Engineer: The target is an HPr family phosphocarrier protein from Succinivibrionaceae. The site spans helical surfaces, a strand and adjoining loops, and the binder is a nanobody.

Target: MLKFNYIITNKEGVHARPAGIIIKKASEFNSLVELFAKGQTVSLKGGIFALMGLGLRAGDELDLTFKGDDEQAAYDAVTALIKELL

Starting binder: QVQLVESGGGLVQAGGSLTLSCVASGRLSSDYDMGWFRQAPGKEREFVAAIGGIEGSTNYADSVKGRFTISRDDAKNTVYLQMNSLKPEETAVYYCAAADILLIGGRLRFILYWGQGTQVTVSS

Co-folded model of the target and the binder:
């Protein structure tokens, strides 16, 4: 199981475009990818609405966990997108 | 175009149950996401539950976990929200949502569809 912590810097937060790109990338992997923020846990494999529903904004902290046979590949791809888009 | 039609709302006593349905009509890709949101008077629309298109993974707002269940019947293009142990605070208009991902001109486009809503009223 791999873990990643990040503080959002994008002023627009996690709106539809970055959320969709991140969700699409996560779907390429078999690993479970979960996001914890604002006291809630959501699966990135559960689609765009759960992620958008968190209402994440610049300055908010998020934690990701990656668990599965391809967890390192999922970690590398998803965290790179988060750093680029958020 | 895609249209979403909610049904199953109504008046129920606190502690009661309701099942909401949302039928999608029109053309969606095979991997569209579905979700439920709600809006109480004077409040912003808030997330309730979602089900992903690719693996069918579910997510719930913490306030409804263990009481609400989202499911889908792909043969009927229908998503359901089973709501148990309802509380008066859950009185709201419940909206179905769908998100489709299309490749248009070599670019990803995310199209959001919303239903018109169904009223749920939970009396104390």
């Amino acid at each position: 199981m791999l873990k990643f912590n990040y503080i959002i810097t994008n002023k627009e937060g996690v709106h539809a475009r970055p959320a969709g790109i991140i969700i699409k990338k996560a779907s390429e992997f078999n690993s479970l990818v979960e996001l914890f923020a604002k006291g809630q846990t959501v699966s990135l494999k559960g689609g765009i609405f759960a992620l958008m529903g968190l209402g994440l904004r610049a300055g908010d902290e998020l934690d990701l966990t990656f668990k599965g046979d391809d967890e390192q590949a999922a970690y590398d791809a998803v965290t790179a997108l988060i750093k680029e888009l958020l | 175009q895609v249209q979403l039609v909610e049904s199953g709302g109504g008046l129920v006593q606190a502690g009661g149950s309701l099942t909401l349905s949302c039928v999608a009509s029109g053309r969606l890709s095979s991997d569209y996401d579905m979700g439920w949101f709600r809006q109480a008077p004077g409040k912003e629309r808030e997330f309730v539950a979602a089900i992903g298109g690719i693996e069918g993974s579910t997510n719930y707002a913490d306030s409804v976990k263990g009481r609400f269940t989202i499911s889908r019947d792909d043969a009927k293009n229908t998503v359901y929200l089973q709501m148990n142990s309802l509380k008066p605070e859950e009185t709201a208009v419940y909206y179905c949502a769908a998100a489709d991902i299309l490749l248009i001109g070599g670019r990803l486009r995310f199209i959001l569809y919303w239903g018109q809503g169904t009223q749920v009223t939970v009396s104390s």

Analyst: Every structure and binding outcome here is computed, not measured. Numbering runs sequentially along each chain, and names like F49 mean target residues unless marked as the binder's.

Engineer: The first step is N to R at position 59, in CDR2, where asparagine rests against V42 and A50. Tighter or looser?

Analyst: Looser, as predicted. No reliable pose emerges; arginine may be too long here.

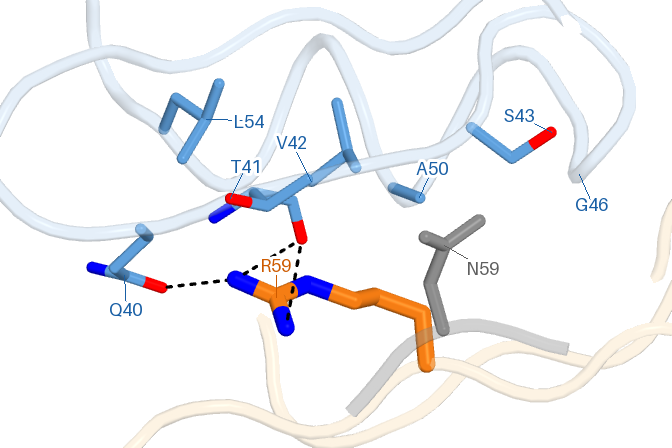
N to R at position 59 near V42, S43 and A50, with the old side chain gray, the new orange and target residues blue. Each close-up shows one of several predicted models, with close polar atoms joined by dashes; the description keeps to bonds found in a majority of the models.

Engineer: What verdict on R to H at position 109, a CDR3 residue without lasting target contact?

Analyst: Neutral; predicted binding is flat. Histidine makes no lasting contact either, which probably explains it. The baseline stays.

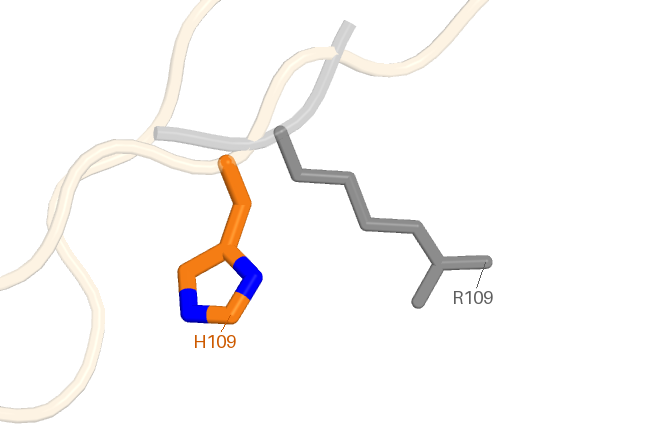
R to H at position 109, with no target residue close enough to draw.

Engineer: Position 50 grazes F49 and A50. What does A to K there do, alongside N to R at position 59?

Analyst: It loosens the modelled interaction, leaving no dependable pose. Arginine already does that alone, so lysine's part is unknown.

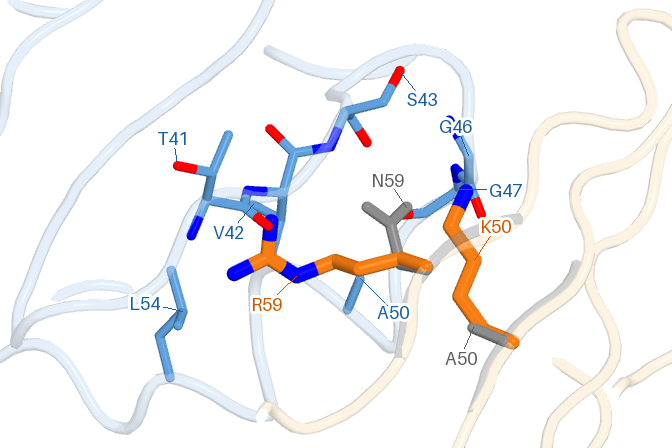
A to K at position 50 and N to R at position 59, overlaid on the earlier pose near V42, G46 and A50.

Engineer: Does affinity rise or fall with G to S at position 53 and I to L at position 54? Glycine has no stable contact; isoleucine brushes S27.

Analyst: Predicted affinity rises, and both enter the baseline. Serine just reaches K24 and leucine settles against S27; either could be responsible.

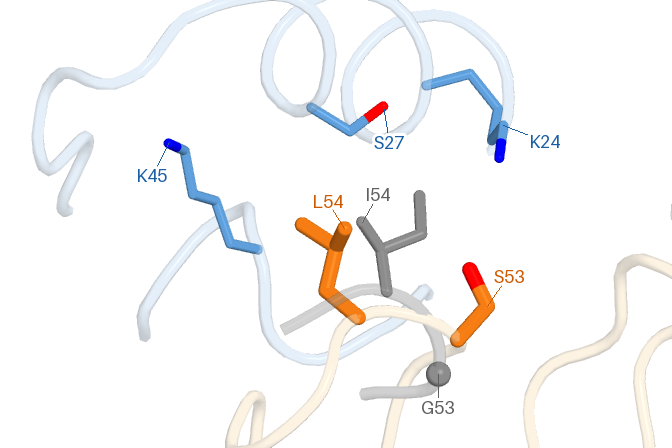
G to S at position 53 and I to L at position 54, near K24 and S27.

Engineer: How does G to S at position 52 with S to T at position 57 rank? The old residues hydrogen-bond to the backbones of G46 and K45, respectively.

Analyst: Below the baseline in predicted binding. Both new residues touch G46 and threonine also meets K45, but both hydrogen bonds vanish, a likely cost. Some packing on S43 and K24 goes too.

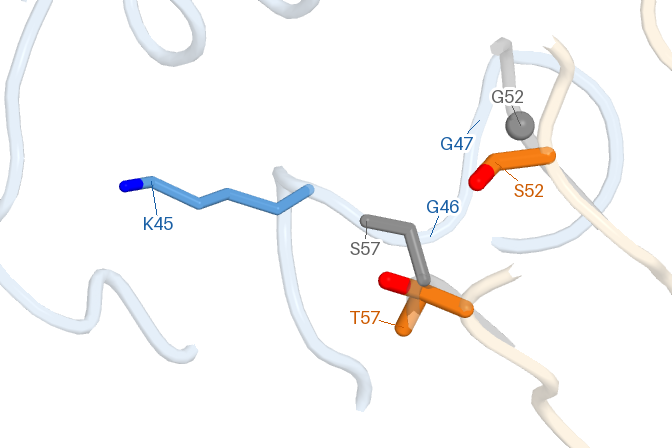
G to S at position 52 and S to T at position 57, near K45 and G46.

Engineer: Tighter or looser after S to D at position 53, where serine skims K24?

Analyst: Looser, the prediction says. Aspartate forms no steady pair with that lysine, and binder I101 and F110 lose their packing against it, which may explain the drop.

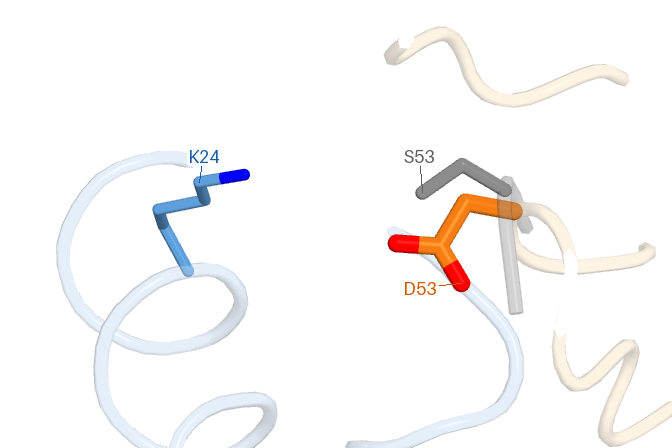
S to D at position 53, near K24.

Engineer: Your verdict on D to L at position 31, in CDR1, with G to S at position 52? Aspartate forms a salt bridge with K24; glycine bonds to G46.

Analyst: Unfavourable; expected binding goes down, with no trustworthy pose. Leucine cannot keep the salt bridge, though neither substitution is isolated.

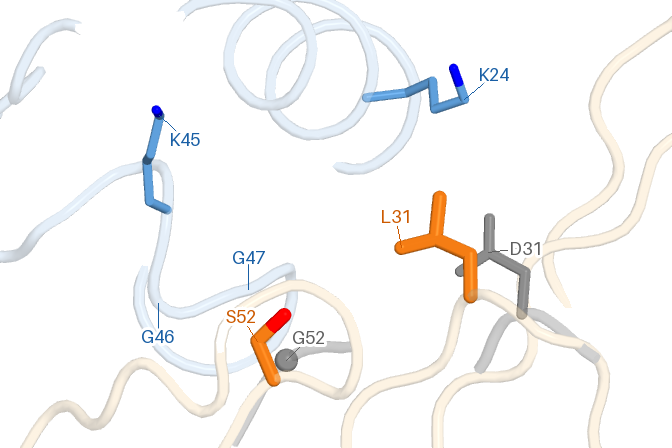
D to L at position 31 and G to S at position 52, near K24 and G46.

Engineer: Say what S to P at position 57 does, given serine's hydrogen bond to the K45 backbone.

Analyst: It loosens the predicted interaction. Proline lies against S43, K45 and G46 but cannot donate a hydrogen bond. The threonine variant also lacks that bond, suggesting packing cannot replace it.

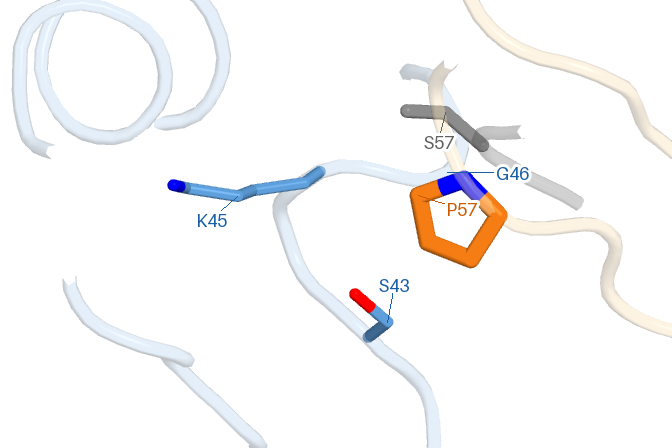
S to P at position 57, near S43, K45 and G46.

Engineer: Take R to S at position 107 and L to E at position 112. Arginine sits near the similarly charged R17; leucine contacts A16 and F49. Gain or loss?

Analyst: A loss of computed affinity. Serine has no stable contact, and glutamate only grazes A16 and M52. Putting charge on a nonpolar patch probably outweighs any relief from repulsion.

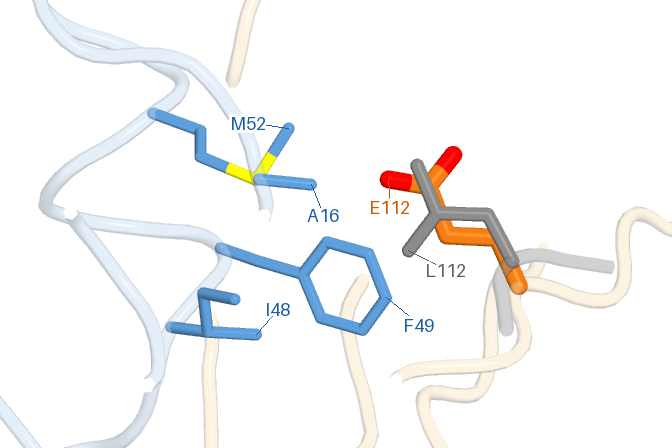
L to E at position 112, near A16, F49 and M52.

Engineer: Where does G to Y at position 52 with N to D at position 59 rank? Glycine bonds to G46; asparagine contacts V42, S43 and A50, bonding to the S43 backbone.

Analyst: Far below the baseline in modelled binding. No convincing pose appears. Tyrosine may crowd the close backbone approach, but aspartate could contribute.

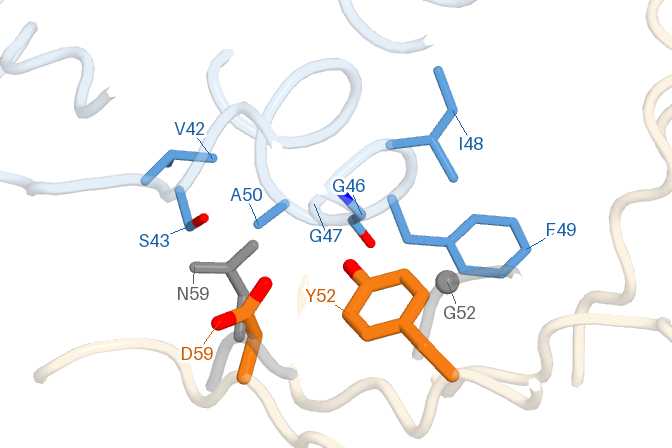
G to Y at position 52 and N to D at position 59, near S43, G46 and A50.

Engineer: Tighter or looser when that same asparagine changes alone, N to T at position 59?

Analyst: Tighter by prediction, and it joins the baseline. Threonine keeps the S43 bond and packing on S43 and A50. Binder F37, F110 and L112 gain contacts with G53, I48 and M52, respectively, so the compact side chain may improve seating.

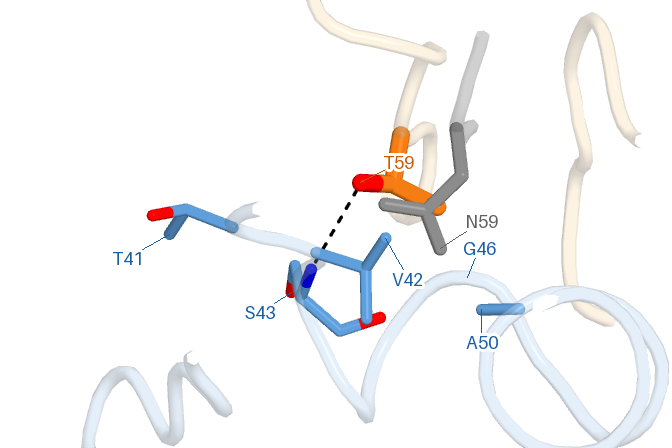
N to T at position 59, near V42, S43 and A50.

Engineer: What verdict on D to R at position 33 with A to K at position 98? Aspartate contacts G47, I48 and F49 and bonds to the I48 backbone; alanine brushes F49.

Analyst: Strongly unfavourable; predicted binding falls sharply, and the pose is uncertain. Losing aspartate's hydrogen bond or adding two long, positive side chains could be why.

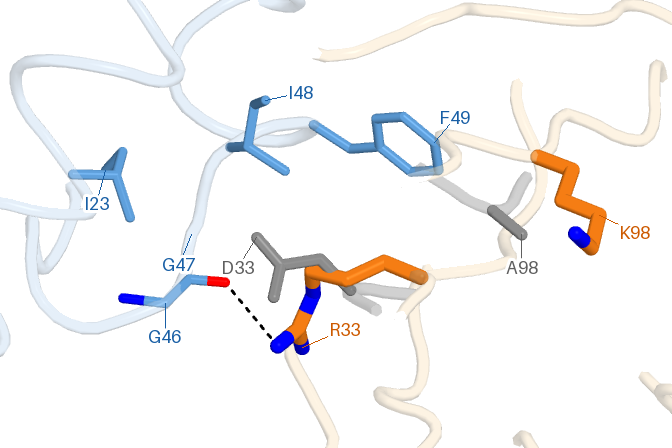
D to R at position 33 and A to K at position 98, near G47, I48 and F49.

Engineer: What do I to G at position 51 and F to V at position 110 do? Isoleucine skims G46; phenylalanine lies against G20, K24 and I48.

Analyst: They greatly tighten the modelled interaction, and both carry forward. Glycine adds a backbone bond to G46, while valine nestles against A16 and I48. Other contacts rearrange, with binder F47 trading A50 for L54 on the target. Smaller residues may permit a closer fit.

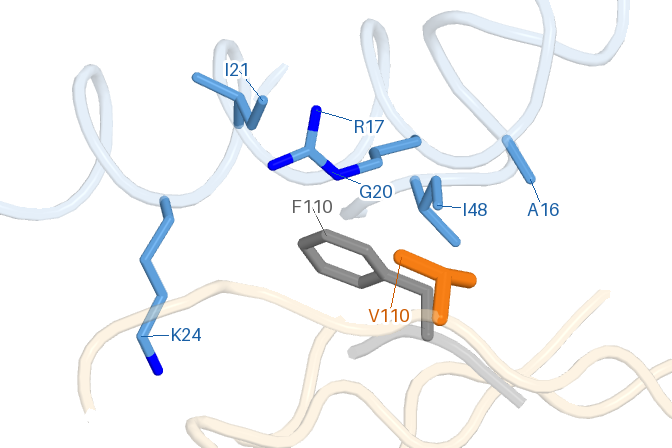
F to V at position 110, near A16, G20, K24 and I48.

Engineer: Does reversing only that valine on A16 and I48, V to F at position 110, gain or lose affinity?

Analyst: It loses much predicted affinity. The ring meets R17 and G20 instead, and binder F47 leaves V42 and L54. This isolates valine as important, probably for its size.

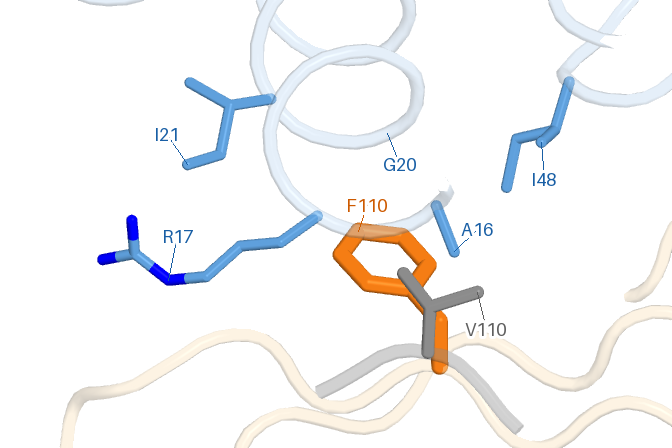
V to F at position 110, near A16, R17, G20 and I48.

Engineer: How does T to K at position 58 with A to L at position 99 rank? Threonine lightly touches K45 and G46; alanine rests on F49.

Analyst: Far below the baseline in computed binding, without a reliable pose. Leucine may leave F49 too little room, though lysine's effect is not separated.

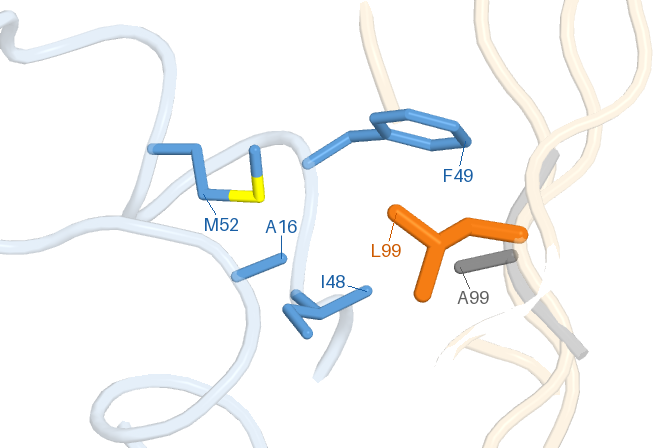
A to L at position 99, near I48, F49 and M52.

Engineer: Tighter or looser after A to F at position 98 and L to I at position 108? Alanine grazes F49; leucine contacts G20, I21 and K24, and its backbone bonds to R17.

Analyst: Neither, really, in the prediction, so the baseline stays. Phenylalanine still only grazes F49, perhaps pointing away, and isoleucine keeps all those contacts except G20.

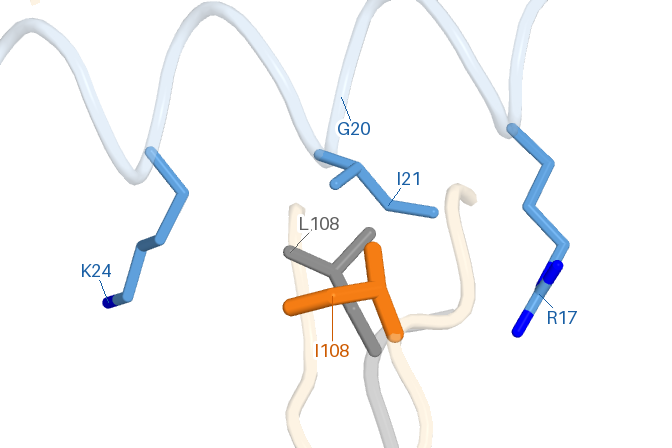
L to I at position 108, near R17, I21 and K24.

Engineer: Your verdict on L to F at position 112, where leucine sits against A16 and F49?

Analyst: Very unfavourable; expected binding drops steeply. Phenylalanine keeps both contacts and adds M52, but the pose shifts and binder F37 and F47 lose packing. The ring seems to lever the framework away.

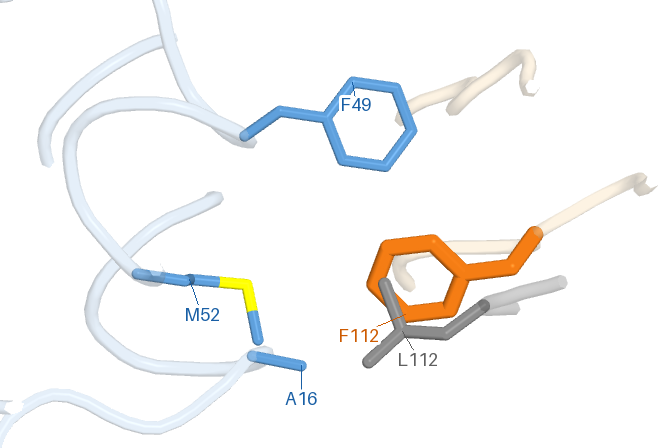
L to F at position 112, near A16, F49 and M52.

Engineer: Say what G to N at position 52 and A to F at position 99 do. Glycine bonds to G46; alanine meets F49.

Analyst: They greatly loosen the predicted interaction. No dependable pose remains to explain it, though crowding at either position is plausible.

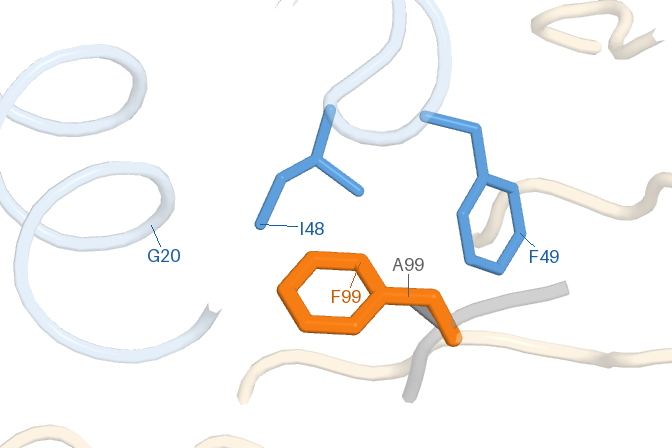
A to F at position 99, near G20, I48 and F49.

Engineer: Gain or loss with R to E at position 107, near R17, and V to L at position 110, against A16 and I48?

Analyst: A large loss of modelled affinity. Glutamate makes no steady salt bridge. Leucine keeps valine's partners, but binder F37 and F47 lose contacts. The resemblance to phenylalanine at 110 suggests excess bulk, without clearing glutamate.

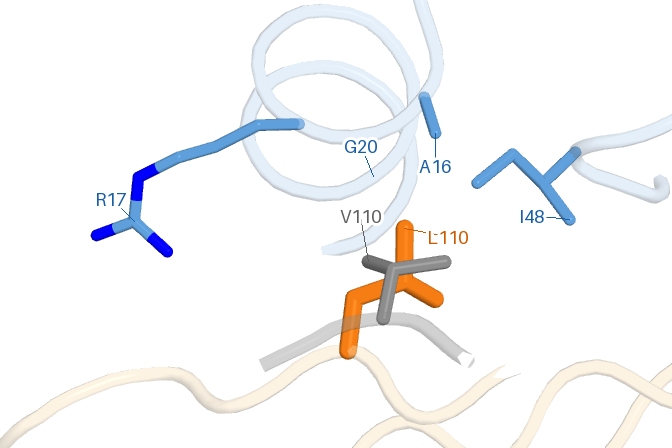
V to L at position 110, near A16, R17 and I48.

Engineer: Which design ranks best overall?

Analyst: The binder carrying G51, S53, L54, T59 and V110, predicted to bind far better than the start, with a confidently modelled interface.

Final binder: QVQLVESGGGLVQAGGSLTLSCVASGRLSSDYDMGWFRQAPGKEREFVAAGGSLEGSTTYADSVKGRFTISRDDAKNTVYLQMNSLKPEETAVYYCAAADILLIGGRLRVILYWGQGTQVTVSS

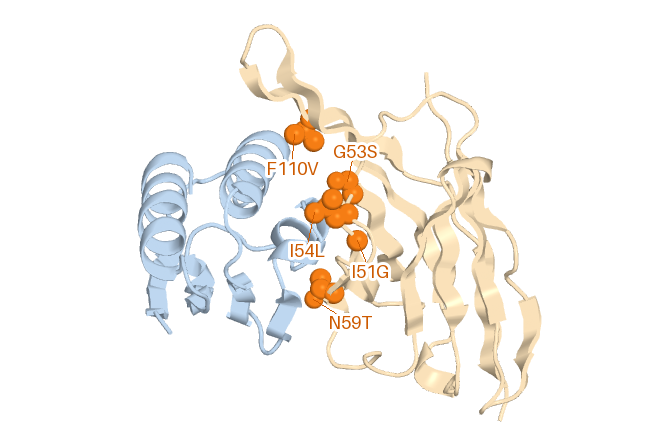
The final complex, target pale blue and binder pale orange, with side chains that differ from the start as orange spheres.

Engineer: What does this target want from a binder?

Analyst: The predictions favour hydrogen bonds to its backbone: aspartate at 33 for I48, glycines at 51 and 52 for G46, and threonine at 59 for S43, with serine at 57 beside K45. They also favour closely sized nonpolar residues: alanines at 97 and 99 against F49, valine at 110 against A16 and I48, and leucine at 112 against A16 and F49. Leucine or isoleucine suits 108, while framework phenylalanines at 37 and 47 cover the area around target G53.

They disfavour arginine at 59, aspartate at 53, proline at 57 and phenylalanine at 110 or 112. Enlarging 52 or 99, or putting charge at 112, also looks costly, though that evidence comes only from paired substitutions.